# Reading a Lectin-Domain Interface Through Successive Substitutions

The surface covered here combines a helical stretch that carries acidic and greasy side chains with neighbouring loops rich in aromatic and polar groups. It belongs to a C-type lectin domain-containing protein from Lacertinae, a group of lizards. The binder is a 65-residue minibinder that lays two helices across this surface. All structures and outcomes below were computed, with each design judged on its modelled complex and the score of its interface; none was measured in a laboratory.

Target sequence: MMPRPWFSPGRTFQDQKGDCRTPYLVSQKMGFVTYFSLCLLGILVSSPAKATCPNGWLENQGNCYAYIEKMMTWADAEVDCQSYGRGVHLASILNQKECSIVAKYILAQQKTRTDVWIGLYDPLQNRKWKWADNSPFNFASWNANQPGLFVPVANKFCVELREQKDFEKWDAVTCKEKNAFVCKQSP

Starting binder sequence: MSFEDFPSPENPDAARFVLELYERMIRRRIETGRYSEAEAEQRALEWLAEQHPDLAAEVRRREAA

Here is the predicted structure of the unmutated complex.
Amino acid sequence: MMPRPWFSPGRTFQDQKGDCRTPYLVSQKMGFVTYFSLCLLGILVSSPAKATCPNGWLENQGNCYAYIEKMMTWADAEVDCQSYGRGVHLASILNQKECSIVAKYILAQQKTRTDVWIGLYDPLQNRKWKWADNSPFNFASWNANQPGLFVPVANKFCVELREQKDFEKWDAVTCKEKNAFVCKQSP
Amino acid sequence: MSFEDFPSPENPDAARFVLELYERMIRRRIETGRYSEAEAEQRALEWLAEQHPDLAAEVRRREAA
Repeated sequence: MMPRPWFSPGRTFQDQKGDCRTPYLVSQKMGFVTYFSLCLLGILVSSPAKATCPNGWLENQGNCYAYIEKMMTWADAEVDCQSYGRGVHLASILNQKECSIVAKYILAQQKTRTDVWIGLYDPLQNRKWKWADNSPFNFASWNANQPGLFVPVANKFCVELREQKDFEKWDAVTCKEKNAFVCKQSP
Repeated sequence: MSFEDFPSPENPDAARFVLELYERMIRRRIETGRYSEAEAEQRALEWLAEQHPDLAAEVRRREAA
């Protein structure tokens, strides 16, 4: 008899059962008491999602984002982001869904068309990219021919979202360019 | 602490960029009033250790002296 397709008839997804993600929809097993205790303790001890973002900031999956239309160098933009609160940096983009959401947000907010700083840069100038917020670097949406394997001494150590690519694609450029930017606050 | 006080780094331009950002982070954190000076320095140093480990090691060495 087929398992109930409570989320999808998929194969690998169906092998995993019972977790805090589904307390309002599923899971009434003997772990019920333990499950409630763990979720309640998680909620009581650490409310990972901020109930609200700062006024005017976009909320997405526990993160808060702000598009800041101040033309700044990468370093000035990072310092400006940190001025907005704890854990605020130039935005990391960690997966395709976040990439698309941030791009659409910028498109909706931008009044003057320009490229946009994100928190990716090369602090050692050795082609090892790092996020300013210390997130692991394991996703990229590089534009064609980027970050430029054969670019000579070009000083392209900071990363911008390309306006001509609707902010979905990334270029490495000099950190001294002045761009608008996106800040991200993570819990 | 000034950049000229550090041993010759492998890439001076990278080291200068990150050290200046580190120092600005400390000043900004103190200015907001959210951190004591010691907390601002500790959090910036933790950040520096992820971003430029060699500079962080040198900063720690000089603070221990």

In the starting model, helix 1 of the binder set F17 among the target's W74, A75, Y121 and C175, while A14 and V18 lay against the target loop at P123, L124 and Q125. Further along, the binder's R24 formed a salt bridge with D76 of the target, M25 rested on Q82, and R28 lay against V79 and S83. From helix 2, W47 hydrogen-bonded to the backbone of the target's A132, and Q51 hydrogen-bonded to Y121 and N134. The binder's R43 sat close to R86, a residue of like charge. Each mutant below is compared with the current lead, which at first is this starting design.

## F17W

The first mutant carried F17W, in the middle of binder helix 1. It was predicted to be strongly harmful, so the starting design remained the current lead. F17 had packed against the target's W74, A75, Y121 and C175, whereas W17 could not be placed reliably in the model. Tryptophan is larger than phenylalanine, and the likely problem is that this enclosed site had no room for the extra bulk.

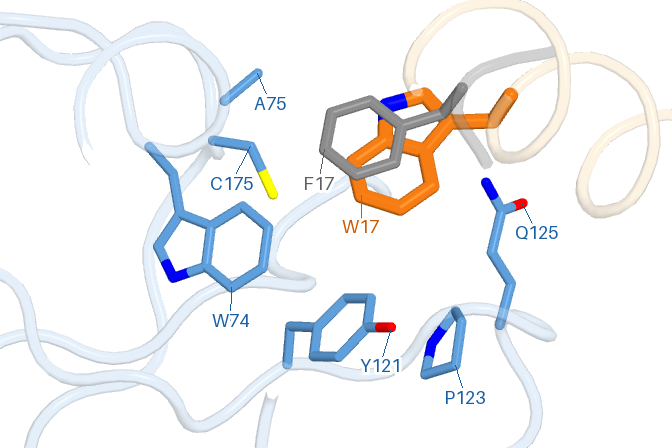
F17W in close-up, with the old side chain in gray, the new one in orange and target residues W74, A75, Y121, P123, Q125 and C175 in blue. Dashes in these pictures mark polar contacts in a single prediction; some don't hold up in repeat predictions, and the text doesn't count them.

## M25S with E50Q

This mutant paired M25S in helix 1 with E50Q in helix 2. The pair was predicted to be highly advantageous and became the current lead. M25 had packed on the target's Q82; S25 made only light contact with V79 and Q82. Q50 still packed on N134, as E50 had, and its backbone now hydrogen-bonded to K130. The whole pose shifted, and Q51 lost its hydrogen bond to N134. The contacts do not show which substitution mattered more, or whether the shift itself did.

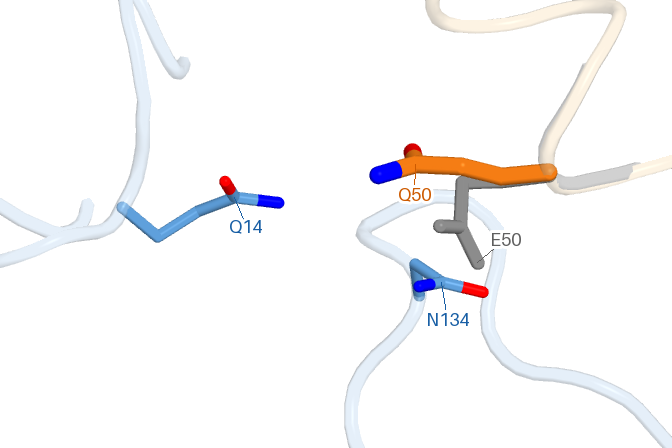
E50Q in close-up, with the old binder laid onto the new pose, beside target residues Q14 and N134.

## E41R with Q50E

Two helix 2 substitutions came next: E41R, and Q50E, which restored the original glutamate. Together they were inferior by the score, a plain predicted loss, and the current lead stayed in place. E50 kept both the packing on the target's N134 and the backbone hydrogen bond to K130. Neither E41 nor R41 held a steady contact with the target. The listed contacts therefore leave the loss unexplained, and it cannot be assigned to either position.

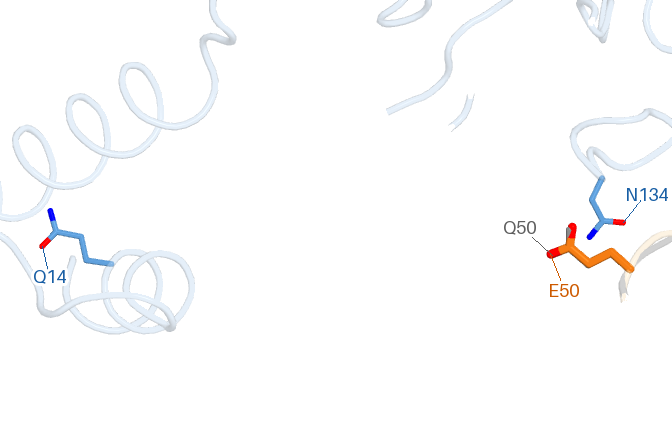
Q50E in close-up, beside target residues Q14 and N134.

## A14I with Q51L

A14I, near the start of helix 1, was combined with Q51L, near the end of helix 2. The mutant was predicted to be severely damaging and was not carried forward. A14 had packed on the target's L124 and Q125. Q51 had hydrogen-bonded to Y121 and to the backbone of W131, while packing on Y121 and K130. Neither new side chain settled into a dependable position. Leucine cannot form the hydrogen bonds of glutamine, which may have contributed, but the larger residue at position 14 could equally be involved.

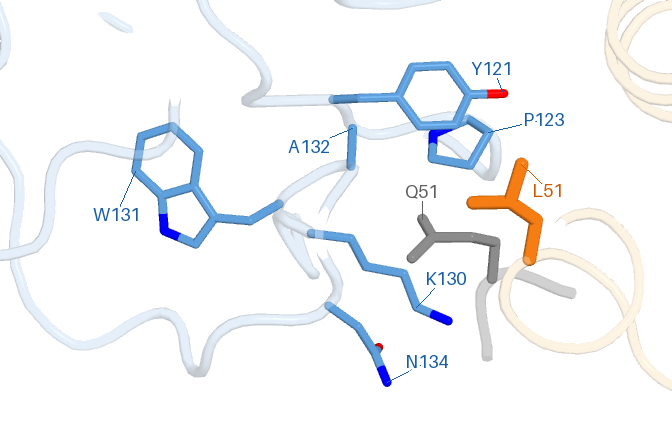
Q51L in close-up, beside target residues Y121, P123, K130, W131, A132 and N134.

## R24K with R43L

R24K in helix 1 and R43L in helix 2 were introduced together. By the score this mutant was superior, a plain predicted gain, and it became the current lead. K24 preserved the salt bridge with the target's D76 and the packing on V79. At position 43, arginine had lain close to the target's R86, positive against positive; L43 still packed on R86 without the charge. Relief of that repulsion is a reasonable inference, though the pair was never separated. Elsewhere, the binder's R28 gained a salt bridge with D80, and Q51 gained contact with A132, including a hydrogen bond to its backbone. R29 lost a hydrogen bond to Q82, and T32 its packing on S83.

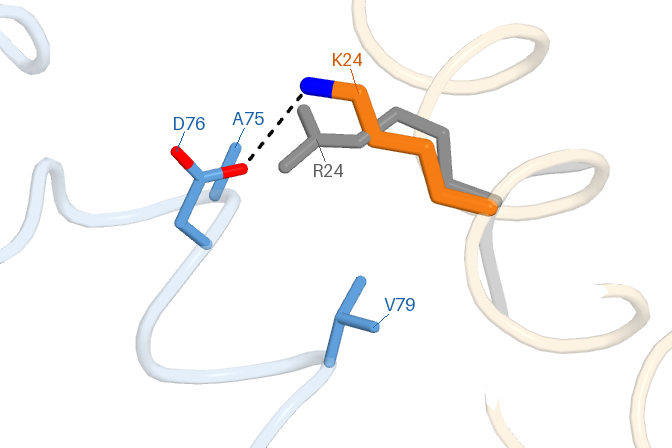
R24K in close-up, beside target residues A75, D76 and V79.

## Q42E

Q42E changed a neutral side chain in helix 2 to an acidic one. It was predicted to be harmless, with no real difference from the current lead, which was retained. Neither Q42 nor E42 had a steady contact with the target. A new charge probably matters little where no target residue is near enough to feel it strongly.

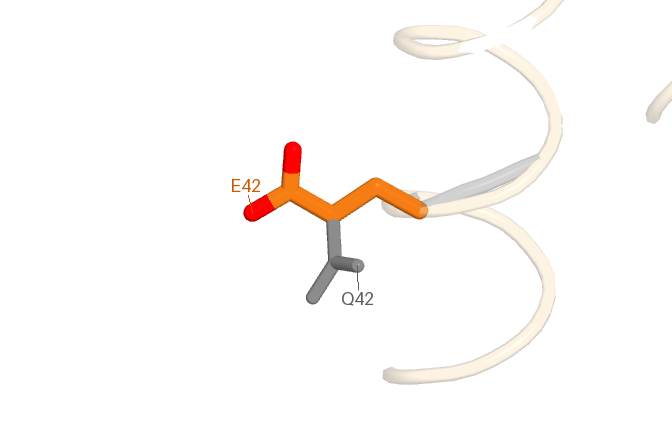
Q42E in close-up, where no target residue is close enough to be drawn.

## L21F with Q51T

This mutant joined L21F in helix 1 to Q51T in helix 2. It was predicted to be greatly harmful, leaving the current lead unchanged. L21 had packed on the target's A75 and E78. Q51 had bonded to Y121 and to the backbones of W131 and A132, and packed on Y121, K130 and A132. Both replacements lost a trustworthy placement. Threonine is shorter than glutamine and may not have spanned the same contacts, but the bulkier F21 is an equally open explanation.

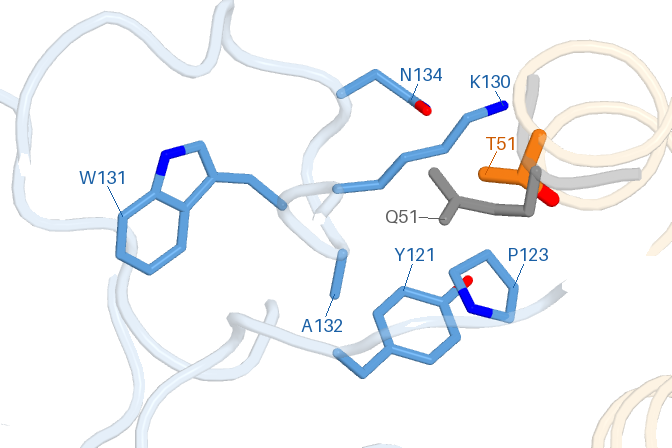
Q51T in close-up, beside target residues Y121, P123, K130, W131, A132 and N134.

## R28P with Q51L

R28P, within helix 1, accompanied a second appearance of Q51L. The combination was predicted to be very damaging, and the current lead was kept. R28 had packed on the target's V79 and S83 and formed a salt bridge with D80; Q51 had held its network around Y121, W131 and A132. The model gave no reliable position for P28 or L51. Proline commonly disrupts helices and carries no charge to pair with D80, so it may well share the blame with the loss of glutamine.

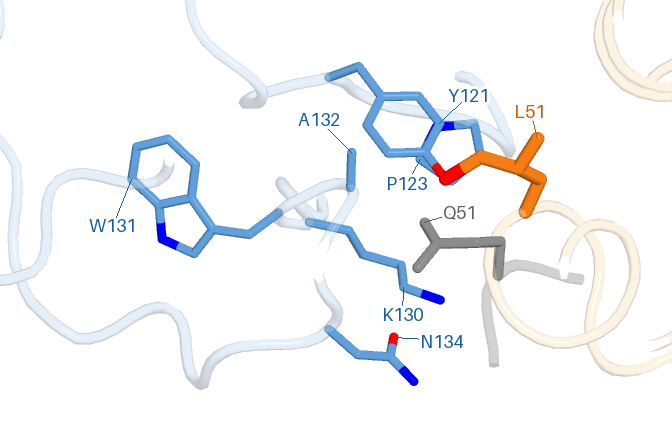
Q51L, here accompanied by R28P, in close-up beside target residues Y121, P123, K130, W131, A132 and N134.

## Q51Y

Here Q51Y stood alone, near the end of helix 2. This mutant was far inferior by the score, a large predicted loss, and it did not replace the current lead. Y51 kept hydrogen bonds to the backbones of the target's W131 and A132, added one to that of N134, and packed on K130 and N134. It lost both the hydrogen bond to Y121 and the packing there. Elsewhere, V18 came away from P123 and the Q50 backbone lost its bond to K130, although N11 and L21 gained contacts. Tyrosine's bulk probably disturbed the fit, so the number of hydrogen bonds alone was a poor guide.

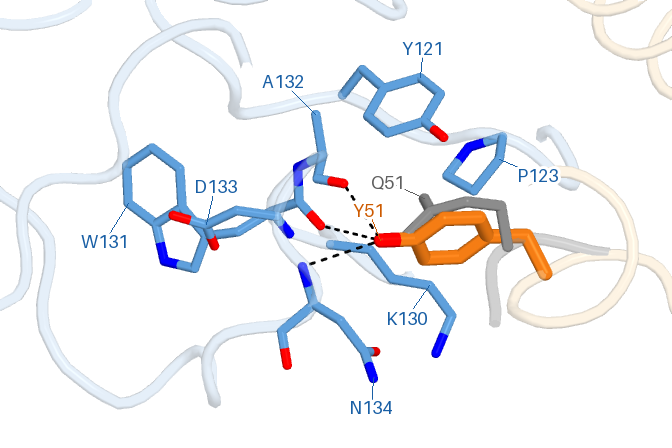
Q51Y in close-up, beside target residues Y121, P123, K130, W131, A132, D133 and N134.

## L21A with R34Q

L21A in helix 1 was joined by R34Q in the loop between the helices. The pair was predicted to be tolerated, scoring about level with the current lead, which stayed. L21 had packed on the target's A75 and E78, whereas A21 only grazed V79. R34 had hydrogen-bonded to the backbone of S83, and Q34 kept no steady contact. Meanwhile, the binder's R29 gained packing on Q82 and a hydrogen bond to its backbone, and W47 gained packing on E78. These gains may have offset the losses.

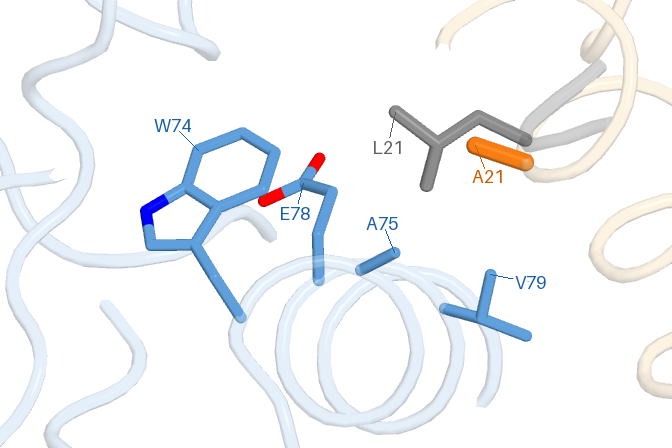
L21A in close-up, beside target residues W74, A75, E78 and V79.

## Q50E

Q50E was now examined by itself in helix 2. It was predicted to be harmless, about equal to the current lead, which did not change. E50 still packed on the target's N134 but lost the backbone hydrogen bond to K130. Position 50 apparently accommodated either the neutral or the acidic side chain in this setting. That casts some suspicion on E41R in the earlier pair, though the surrounding design had since changed.

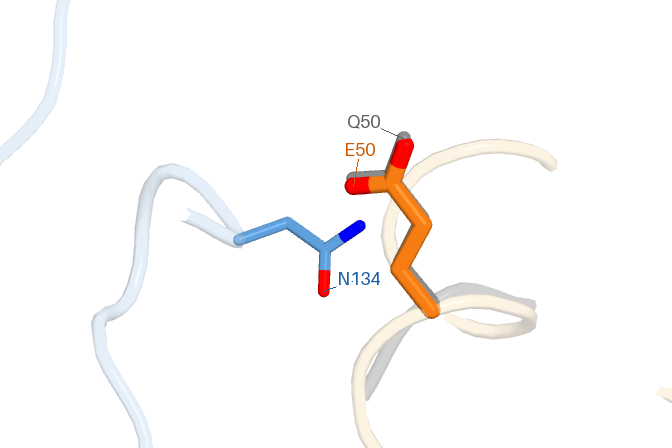
Q50E in close-up, beside target residue N134.

## L21G with W47M

L21G in helix 1 was coupled with W47M in helix 2. The mutant was predicted to be profoundly harmful and was set aside. L21 had packed on the target's A75 and E78; W47 had packed on H89 and hydrogen-bonded to the backbone of A132. Neither G21 nor M47 could be located with confidence. Methionine lacks tryptophan's aromatic ring and its hydrogen-bonding group, a plausible cause, but glycine also removes a side chain and loosens helices.

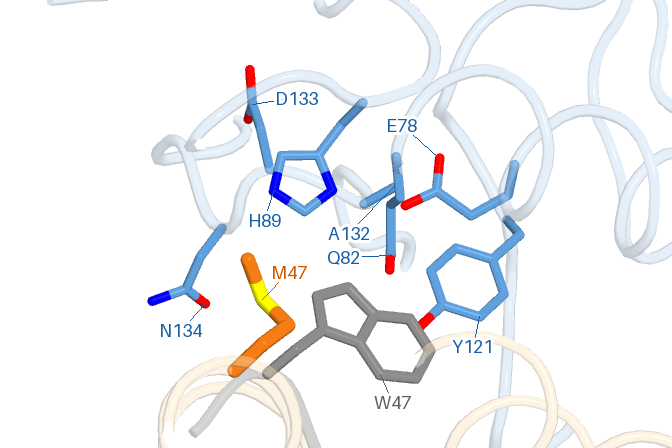
W47M in close-up, beside target residues E78, Q82, H89, Y121, A132, D133 and N134.

## F17V

F17V returned to the helix 1 position first seen with tryptophan. It was predicted to be severely damaging, and the current lead held. F17's packing on the target's W74, A75, Y121 and C175 disappeared, and V17 had no steady contact in its place. N11 gained a hydrogen bond to Q125. Valine is smaller and not aromatic, so it probably left the site underfilled. Taken with F17W, this suggests a site closely matched to phenylalanine's size.

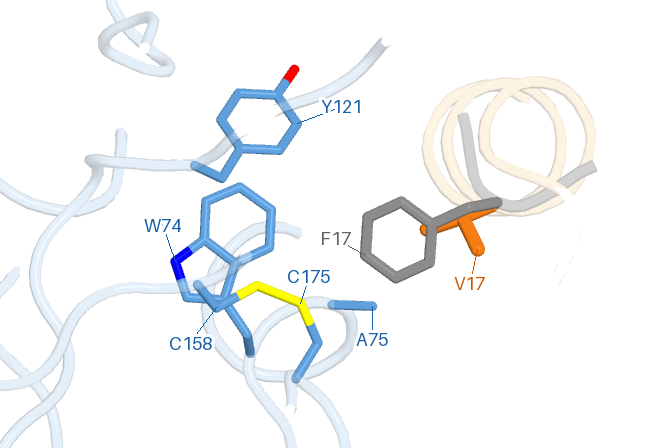
F17V in close-up, beside target residues W74, A75, Y121, C158 and C175.

## R29A with Y35F

R29A in helix 1 was combined with Y35F in the loop between the helices. Together they were predicted to be tolerated, with no clear change in score, and the current lead remained. R29 had made slight contact with the target's Q82; A29 made none. Y35 had brushed G85 and R86, while F35 packed on S83 and G85. The pose shifted, L21 gained packing on W74 and V79, and R28 lost its salt bridge with D80. Gains and losses may have balanced.

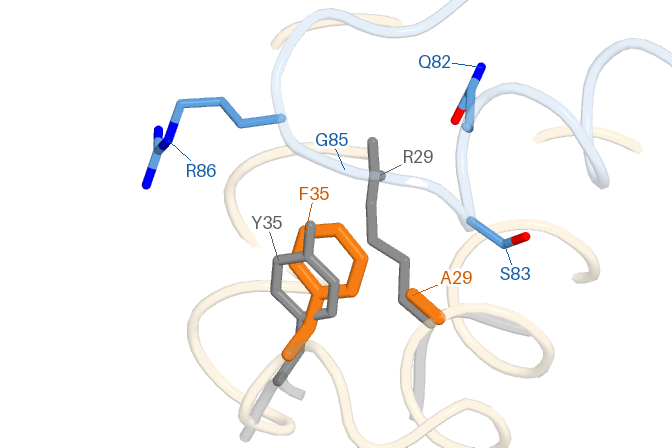
Y35F and R29A in close-up, beside target residues Q82, S83, G85 and R86.

## Y35F

Y35F was then made alone, with R29 intact. This mutant was predicted to be helpful, a plain improvement, and became the current lead. F35 again packed on the target's S83 and G85, and L21 again gained W74 and V79. This time R29 hydrogen-bonded to the backbone of Q82. R28 lost its packing on S83, and the Q50 backbone its bond to K130. Phenylalanine, less polar than tyrosine, probably suited the closer packing.

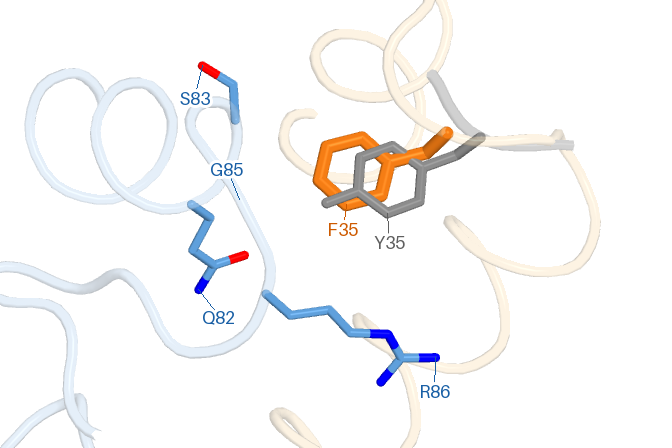
Y35F in close-up, beside target residues Q82, S83, G85 and R86.

## Q50E with A65Q

Q50E appeared once more, with A65Q at the binder's far end. The mutant was predicted to be harmless, about level with the current lead, which was retained. Both Q50 and E50 packed on the target's N134, and neither A65 nor Q65 had a steady target contact. The unchanged contacts fit the unchanged score.

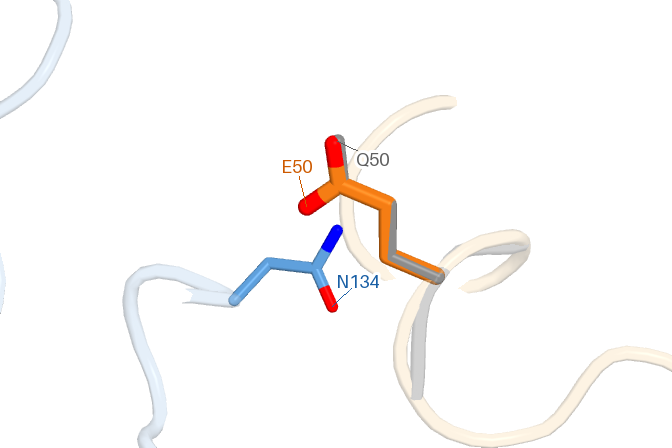
Q50E in close-up, with the old binder laid onto the new pose, beside target residue N134.

## The Best Design

The best design overall was the Y35F mutant, which also carried M25S, E50Q, R24K and R43L. It was predicted to be far superior to the starting design, with a confidently modelled interface.

Final binder sequence: MSFEDFPSPENPDAARFVLELYEKSIRRRIETGRFSEAEAEQLALEWLAQQHPDLAAEVRRREAA

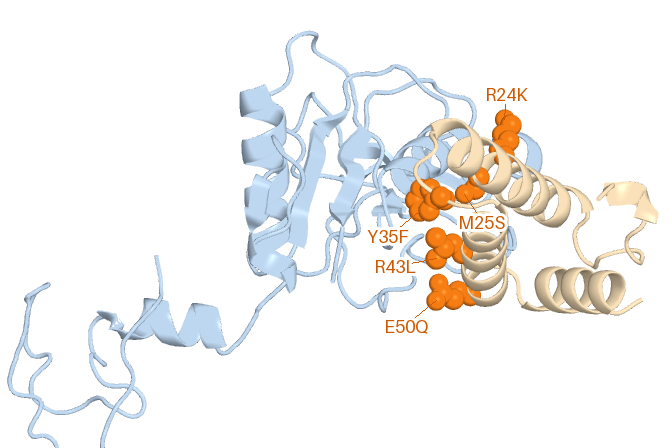
The whole final complex, with the target in pale blue, the binder in pale orange and the side chains that differ from the start as orange spheres.

## What This Target Wants from a Binder

The predictions favored phenylalanine at position 17, set among the target's W74, A75, Y121 and C175. Larger tryptophan and smaller valine were each predicted to be severely damaging on their own. They also favored glutamine at 51, which reached Y121 and the backbones of W131 and A132. Tyrosine failed there alone; leucine and threonine failed only in combinations, so their own costs are less certain. Tryptophan at 47 looked valuable against H89 and A132, though its only replacement came with L21G.

Around the edge, a positive side chain at 24 suited D76, and lysine served in the best design. An uncharged, greasy residue at 43 appeared preferable to a positive one near R86, but R43L was tested only with R24K. Phenylalanine at 35 had clearer support, having improved the predicted score alone. Keeping arginine at 29 also seemed wise, since adding R29A to Y35F erased that predicted gain.

Other positions offered more freedom. Glutamine and glutamate at 50 scored alike in the later designs, and Q42E was harmless. Alanine at 21 was tolerated alongside R34Q, while phenylalanine and glycine there appeared only in failing pairs. The predictions thus favor preserving the close fit at 17 and the polar reach at 51, avoiding positive charge beside R86, and being wary of proline within helix 1, although R28P was never tested alone.